The target was a TIGR00725 family protein.

Target sequence: MENIQKIRQMKYKIAVSGAAQMNHCCQGIEELAKEVGREIARQKCVIITGATTGVPYFSALGAKETGGFSVGFSPATSENAHLKTYKLPIDAFDIMIYTGADYVGRNITMTKSADAVIIVCGRMGTFHEFATAFEIQKPIGVLERSGGTADKIRSLVEGPTRGAKRLIVYDKNPAELIKKIIKLIEKEKKNNRN

Starting minibinder sequence: VSEEVRQKLLAELMSLVRSLVAMFAEARRSGEPEPDLEGLTVEEEIEMLASTFENFFLELIRRGLAGGVTEEDVEELIRIMRRDLERAAREAAQ

In silico complex, binder last:
């Protein structure tokens, strides 16, 4: 059992999307975001974020403090623009990809690069990332009771006729959510190979 | 699909549109702009939101998840959404 697991060190790329400004989020959202990142790292997955503040930042930080690997997708064309024009952080990332595509274009590139997207709180920018992931059929994990966009998703996709087939898992517990999304990724990769 | 199932789903989509408009309006009133959308004019933000929702609803139809909601229904939902977002933006500017 353990010998099979030694074959892979970094399994999946998991994007975390959420509120850059967290005032509308649930109490304790900072720690919840960190715990999402910590579990991604514990599961030997790569964390991907938009390299912005708030939820993405704290999840990247949680992954880094747990020995994980972190990739940021910047809207900027260069590190100088990232720091000075966009005023975004650099300290929670092992690799920074400078897309030059502004916020909306960065979201598309990031989402396509991920094996799954985790939604934590958020407003309309987070909804754009959710809708992109949904449209291109990426697995989606939703942290329930985190606030904002995250709390609207179930009713958007779980209506009377929409419950039959979807690539979305839900949990209020960060660790359980990440475990669920990894199982969904594995199921989807198996289906695509067959 | 029965007309009853279609009407129920359409009412759910309308309710969701109204909830998202309310979230937009609250963000505008609070003076806390959406950071992930900085650099957009209010008109550009509204168009991006309307386009995102339209594409999402059309994808539900394409996947057979829309329970008889038609593309014409989606056009009407999006027309209402644009109108209500524009109103919310004007009210927040006052």
């Amino acid at each position: 059992m353990e010998n099979i697991q030694k074959i892979r060190q970094m399994k999946y790329k998991i994007a975390v999307s959420g509120a850059a400004q967290m005032n509308h989020c649930c109490q304790g959202i900072e720690e919840l975001a960190k715990e999402v990142g910590r579990e991604i790292a514990r599961q030997k997955c790569v964390i991907i974020t938009g390299a912005t503040t708030g939820v993405p930042y704290f999840s990247a930080l949680g992954a880094k403090e747990t020995g994980g690997f972190s990739v940021g997708f910047s809207p900027a064309t260069s590190e100088n623009a990232h720091l000075k024009t966009y005023k975004l952080p650099i300290d929670a990332f092992d690799i920074m990809i400078y897309t030059g595509a502004d916020y909306v274009g960065r979201n598309i590139t990031m989402t396509k690069s991920a094996d799954a997207v985790i939604i934590v709180c958020g407003r309309m920018g987070t909804f754009h990332e959710f809708a992109t992931a949904f449209e291109i059929q990426k697995p989606i994990g939703v942290l329930e009771r985190s606030g904002g966009t995250a709390d609207k998703i179930r009713s958007l996709v779980e209506g009377p006729t929409r419950g039959a087939k979807r690539l979305i898992v839900y949990d209020k517990n960060p660790a359980e959510l990440i475990k669920k999304i990894i199982k969904l990724i594995e199921k989807e990769k198996k289906n695509n190979r067959n | 699909v029965s007309e009853e199932v279609r009407q129920k789903l359409l009412a759910e989509l309308m309710s969701l549109v109204r909830s998202l408009v309310a979230m937009f309006a609250e963000a505008r009133r609070s003076g806390e702009p959406e950071p992930d959308l900085e650099g957009l004019t209010v008109e550009e933000e509204i168009e991006m939101l309307a386009s995102t929702f339209e594409n999402f609803f059309l994808e539900l139809i394409r996947r057979g998840l829309a329970g008889g909601v038609t593309e014409e229904d989606v056009e009407e939902l999006i027309r209402i959404m644009r109108r209500d977002l524009e109103r919310a933006a004007r009210e927040a500017a006052q």

All structures and outcomes described here are predictions from a structural model, plausible but never verified by experiment.

## Mutant 1: Asp36 and Arg63

The first mutant put methionine in place of Asp36 and tryptophan in place of Arg63. Asp36, in the binder's connecting loop, sat near the like-charged target residue Glu129. Arg63, on the second helix, hydrogen-bonded to the backbone of target Phe134 and rested against that residue and Gln137.

The pair was likely a setback. The mutant could not be placed reliably on the target, so there were no contacts to interpret. The starting sequence remained the working design.

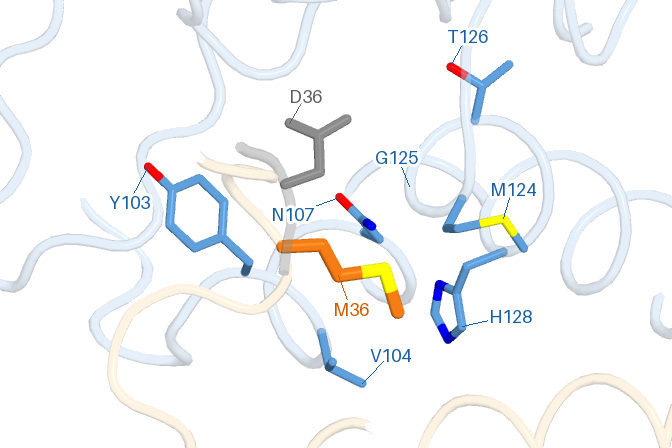
Methionine (orange) in place of Asp36 (gray), with target residues including Val104, Gly125 and His128 in blue. Here and below, any dashes link polar atoms that lie close in one sampled model; the text counts only contacts that most of the models share.

## Mutant 2: Met23 and Asp36

Next came aspartate in place of Met23 and leucine in place of Asp36. Met23, on the first helix, lay against target Arg123, while Asp36 sat near target Glu129.

This binder was predicted to be a far stronger hit, and it became the working design. Leu36 nestled against target Val104, Gly125 and His128, and neighboring Pro35 reached target Tyr103. Asp23 only grazed target Arg123, Met124 and Lys152. Trading charge repulsion for nonpolar packing plausibly helped, though the two mutations were not tested separately.

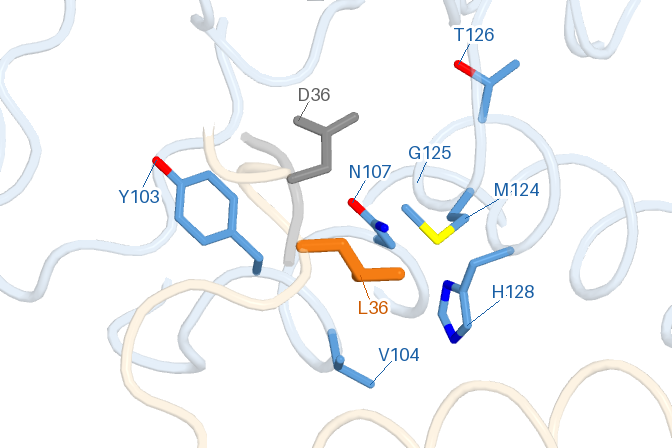
Leucine in place of Asp36, with target Tyr103, Val104, Gly125 and His128.

## Mutant 3: Leu65

This mutant carried glutamate in place of Leu65, a loop residue beyond the second helix that touched target Phe134, Ala164 and Arg166.

With this mutation, binding was expected to be poorer, so leucine stayed. Glu65 merely brushed target Phe134 and Lys165. Despite the positive residues nearby, the spot seemed to prefer a nonpolar side chain.

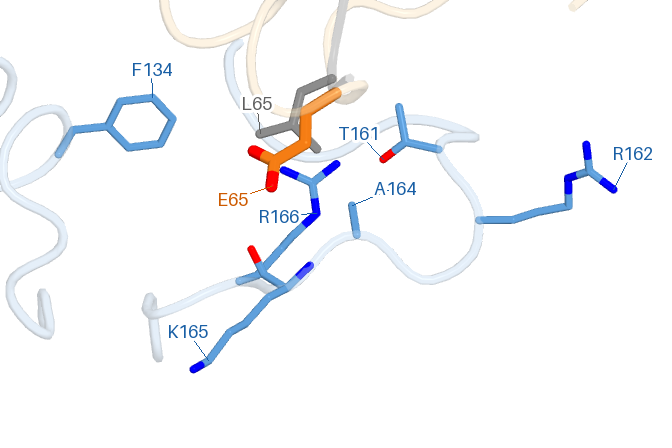
Glutamate in place of Leu65, with target Phe134, Ala164, Lys165 and Arg166.

## Mutant 4: Leu49 and Arg63

The second helix received methionine in place of Leu49 and tryptophan in place of Arg63. Leu49 leaned on target Met124, and Arg63 engaged target Phe134 and Gln137.

The combination was likely a large setback and was dropped. Met49 still met target Met124, but Trp63 kept only the contact with target Gln137. Losing the hydrogen bond to the Phe134 backbone may have hurt, although either mutation could have contributed.

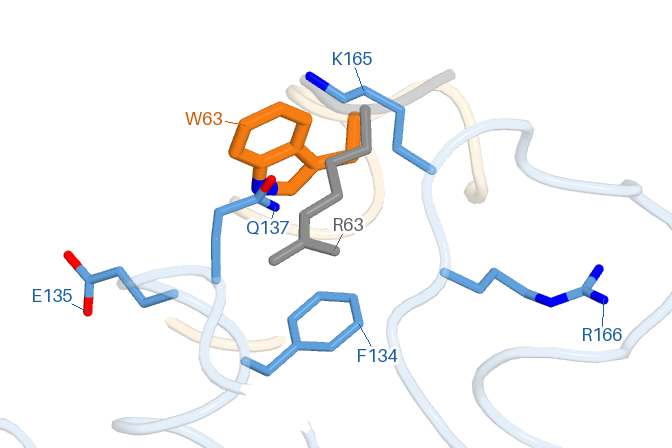
Tryptophan in place of Arg63, with target Phe134, Gln137 and Arg166.

## Mutant 5: Met48

The mutation here was leucine in place of Met48, a second-helix residue that only skimmed target His128.

The binder with leucine was modelled as a stronger hit and became the working design. Leu48 settled against target Val104, while binder Leu36 lost that contact. The compact, branched side chain probably suited this small hydrophobic surface better than flexible methionine.

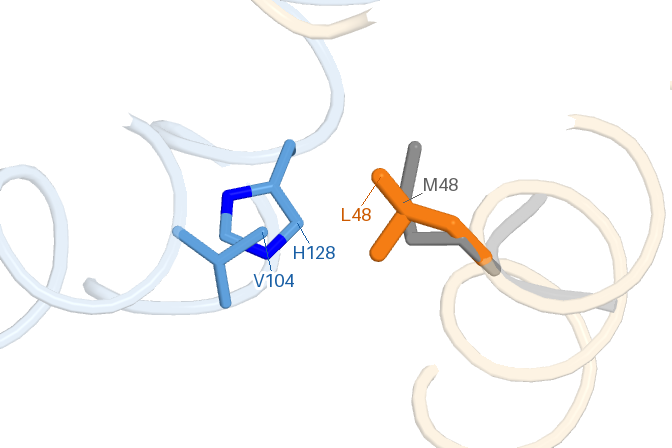
Leucine in place of Met48, with target Val104 and His128.

## Mutant 6: Leu40

The connecting loop took methionine in place of Leu40, which had made no consistent contact with the target.

Once this mutation was made, binding was predicted to be better, and Met40 joined the working design. It made only glancing contact with target Val104. Farther away, binder Leu9 and Leu13 gained contact with target Leu156, and binder Glu12 with target Ser155, while some other contacts lapsed. The local contact did little to explain the gain.

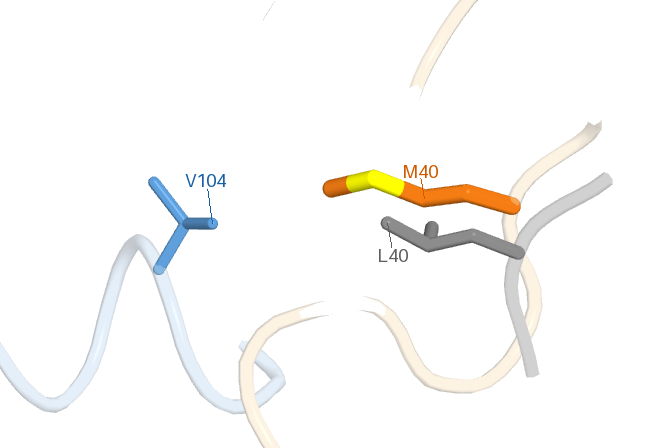
Methionine in place of Leu40, with target Val104.

## Mutant 7: Leu48

This mutant put tryptophan in place of Leu48, which rested on target Val104.

Tryptophan was likely a major setback, and leucine was kept. Trp48 reached both Val104 and His128 on the target, but the binder's first helix lost contacts around target Ser155 and Leu156. The bulky ring may have shifted how the whole binder sat, a cost that extra local contact could not repay.

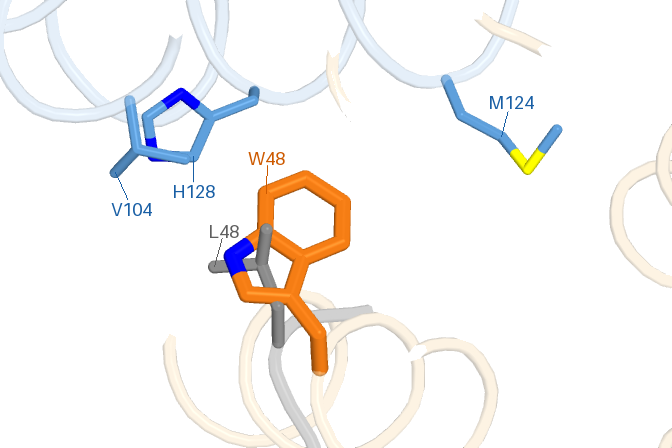
Tryptophan in place of Leu48, with target Val104, Met124 and His128.

## Mutant 8: Pro35 and Phe56

Tryptophan went in place of both Pro35 and Phe56. The loop proline touched target Ala20 and Tyr103. Phe56, on the second helix, sat among target Phe127, Phe130, Phe134, Leu156 and Val157.

This binder was computed to be a far weaker hit than the working design and was set aside. Trp35 touched target Tyr103 and Gly125, while Trp56 gained target Ala131 and lost Val157. The larger ring may have crowded the hydrophobic pocket, or removing proline may have loosened the loop.

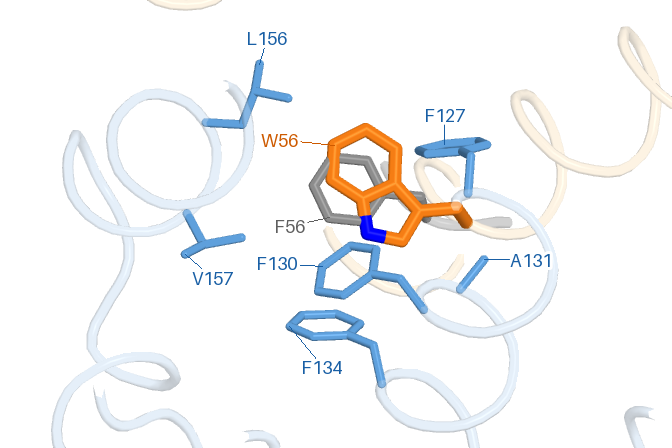
Tryptophan in place of Phe56, with target Phe127, Phe130, Ala131, Phe134, Leu156 and Val157.

## Mutant 9: Phe53

Next was valine in place of Phe53, a second-helix residue in marginal contact with target Phe127.

With valine there, predicted binding was comparable, and the working design kept phenylalanine. Val53 sat against target Phe127, suggesting that this position did not need an aromatic ring.

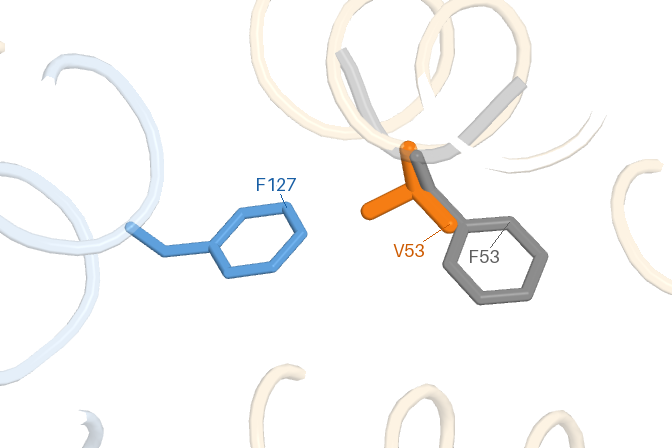
Valine in place of Phe53, with target Phe127.

## Mutant 10: Leu49

This mutant had isoleucine in place of Leu49, which met target Met124 from the second helix.

The swap was likely a large setback and was not kept. Ile49 still touched target Met124, but binder Glu12 lost its hydrogen bond to target Ser155. Isoleucine matches leucine in size but branches closer to the backbone, so shape probably mattered here.

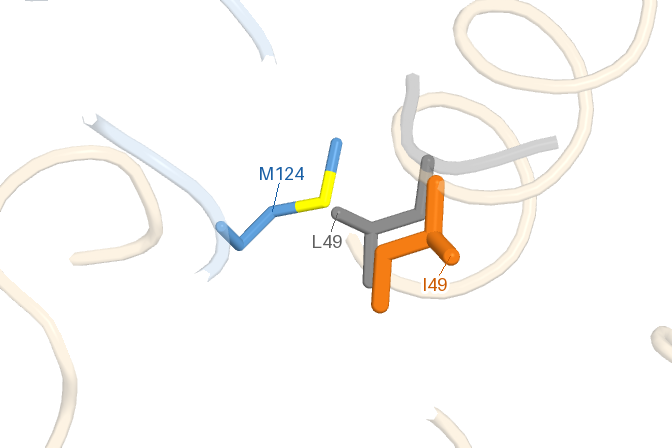
Isoleucine in place of Leu49, with target Met124.

## Mutant 11: Leu60

Farther along that helix came aspartate in place of Leu60, which lay against target Phe134.

The binder with aspartate was predicted to be a much weaker hit, so Leu60 stayed. Asp60 touched target Thr161 instead of Phe134. A short, charged side chain was presumably a poor cover for an aromatic surface.

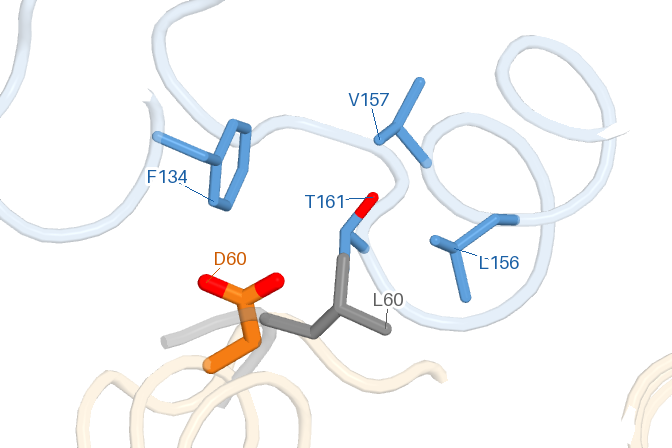
Aspartate in place of Leu60, with target Phe134, Leu156, Val157 and Thr161.

## Mutant 12: Ser15 and Leu20

The first helix took aspartate in place of Ser15 and glutamine in place of Leu20. Ser15 hydrogen-bonded to target Lys152, and Leu20 spanned target Met124 and Phe127.

With both mutations, binding was expected to be poorer, and neither was retained. Asp15 found no lasting partner, despite carrying a charge opposite to the lysine's. Gln20 kept target Met124 but lost Phe127. Either loss could have accounted for the result.

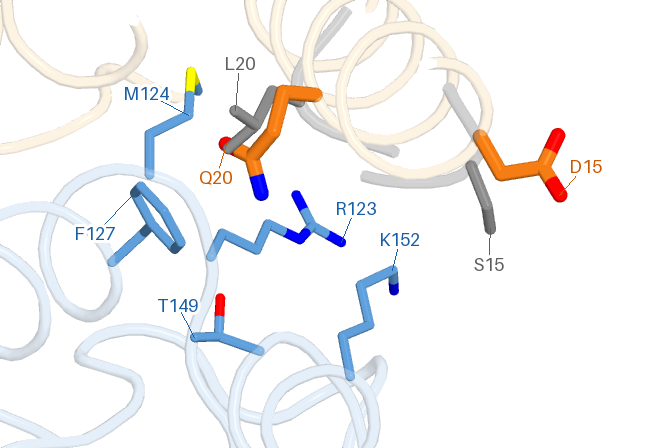
Glutamine in place of Leu20 and aspartate in place of Ser15, with target Met124, Phe127 and Lys152.

## Mutant 13: Ser19 and Leu60

This mutant combined glutamine in place of Ser19 with tyrosine in place of Leu60. Ser19, on the first helix, touched target Lys152, and Leu60 touched target Phe134.

Together they were likely a severe setback, leaving the working design unchanged. Gln19 held the lysine contact. Tyr60 left target Phe134 for Leu156 and Val157, hydrogen-bonding to the Leu156 backbone. That bond may have been a poor trade for the lost packing, though tyrosine was not tested alone.

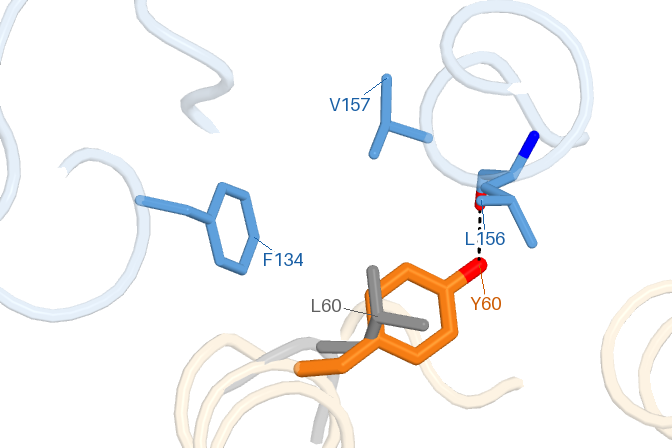
Tyrosine in place of Leu60, with target Phe134, Leu156 and Val157.

## Mutant 14: Arg63

The single mutation was tyrosine in place of Arg63, which by now hydrogen-bonded to the target backbone at Phe134, Lys165 and Arg166.

This binder was modelled as a far weaker hit, and arginine stayed. Tyr63 touched target Phe134, Gln137 and Lys165 and hydrogen-bonded to Gln137, but the backbone bonds were gone. Arginine can donate hydrogen bonds in several directions, a role that neither tyrosine nor the earlier tryptophan seemed able to fill.

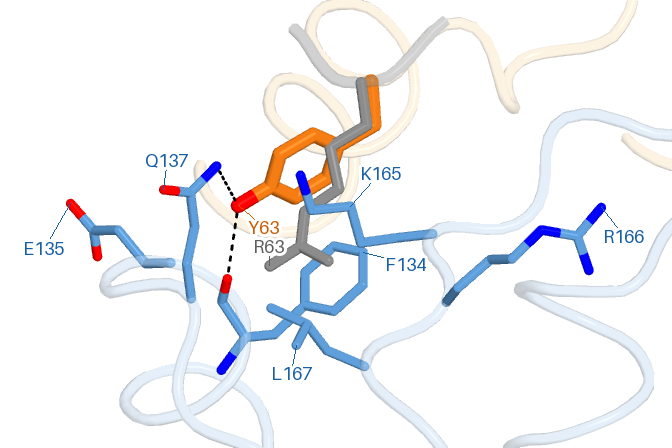
Tyrosine in place of Arg63, with target Phe134, Gln137, Lys165 and Arg166.

## Mutant 15: Glu59

The second helix received asparagine in place of Glu59, which lay along target Phe134 and Glu135.

With this mutation, computed binding was much poorer, so glutamate remained. Asn59 touched only target Phe134. Removing a negative charge beside another can help, but here the longer side chain's reach, or its greater tendency to form a helix, apparently mattered more.

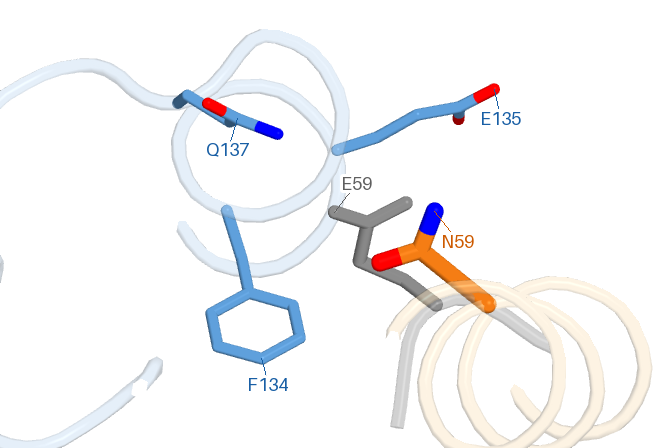
Asparagine in place of Glu59, with target Phe134, Glu135 and Gln137.

## Mutant 16: Leu20

This mutant put valine in place of Leu20, the first-helix residue bridging target Met124 and Phe127.

Valine was likely a setback and was not adopted. Like glutamine before it, it kept target Met124 and lost Phe127. The position seemed to need both nonpolar character and enough length to reach the ring.

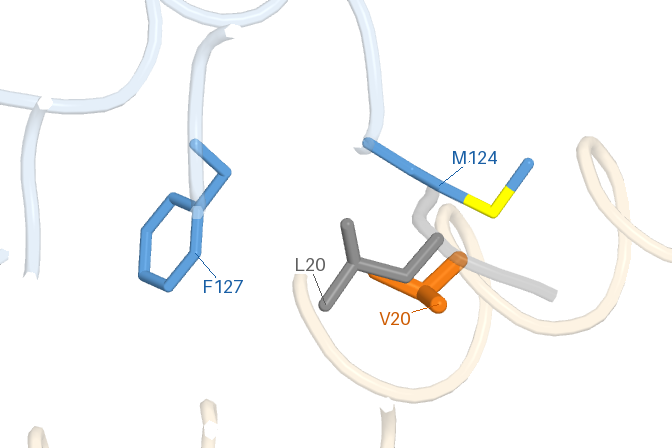
Valine in place of Leu20, with target Met124 and Phe127.

## Mutant 17: Leu20 and Pro35

Glutamine in place of Leu20 returned, now with glutamate in place of Pro35. Leu20 contacted target Met124 and Phe127, and Pro35 contacted target Ala20 and Tyr103.

The binder with both was predicted to be a weaker hit, and the working design stood. Glu35 formed a salt bridge with target Arg106, hydrogen-bonded to the target's Thr52 and still touched Tyr103. Gln20 again missed target Phe127. The new polar contacts apparently could not offset the losses, though glutamate's own effect remained unknown.

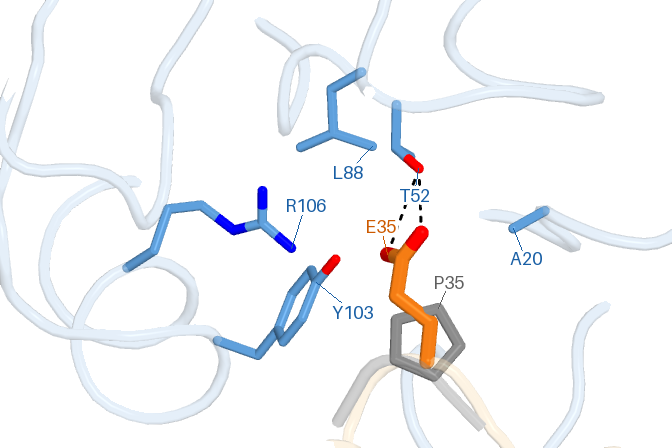
Glutamate in place of Pro35, with target Ala20, Thr52, Tyr103 and Arg106.

## Mutant 18: Leu36

The connecting loop took valine in place of Leu36, which fitted against target Val104, Gly125 and His128.

With valine there, binding was expected to be far poorer, so leucine stayed. Val36 kept target Gly125 but exchanged Val104 and His128 for Tyr103 and Met124. It was probably too short to fill the space leucine occupied.

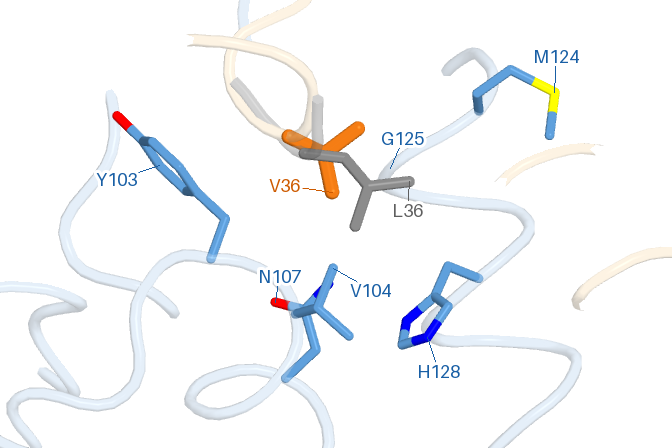
Valine in place of Leu36, with target Tyr103, Val104, Met124, Gly125 and His128.

## The resulting design

The best design overall was mutant 6, predicted to bind far better than the start. It carried aspartate in place of Met23, leucine in place of Asp36, methionine in place of Leu40 and leucine in place of Met48.

Final sequence: VSEEVRQKLLAELMSLVRSLVADFAEARRSGEPEPLLEGMTVEEEIELLASTFENFFLELIRRGLAGGVTEEDVEELIRIMRRDLERAAREAAQ

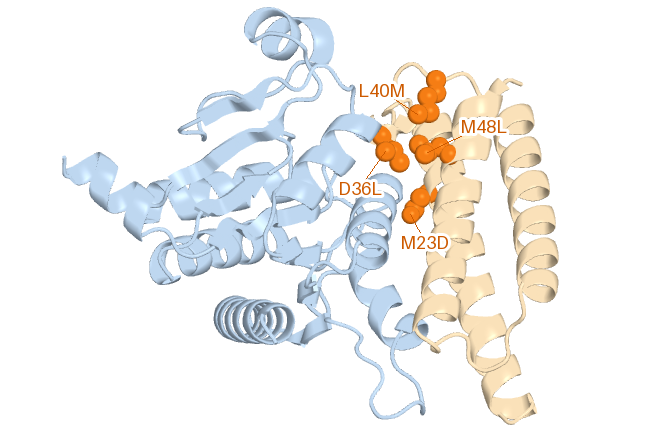
The whole final complex, with the target in pale blue, the binder in pale orange and the side chains that differ from the start as orange spheres.

## What this target wants

The predictions favored closely fitted nonpolar side chains across two neighboring patches. On one, binder Phe56 sat among target Phe127, Phe130, Phe134, Leu156 and Val157, supported by binder leucines at 16 and 60. On the other, binder leucines at 36 and 48 covered the area around target Val104, while those at 20 and 49 met target Met124. Binder position 53 was more forgiving, accepting phenylalanine or valine.

At the edges, the predictions favored a binder with arginine at 63 to hydrogen-bond to the target backbone, glutamate over asparagine at 59, and leucine over glutamate at 65.

They argued against acidic side chains at binder positions 60 and 65, and probably at 36, near target Glu129. They also disfavored shortening leucine to valine at 20 or 36, moving the branch point at 49, and placing bulky aromatic rings at 48 or 63. A new hydrogen bond or salt bridge was no guarantee of better predicted binding when established packing was lost along the way.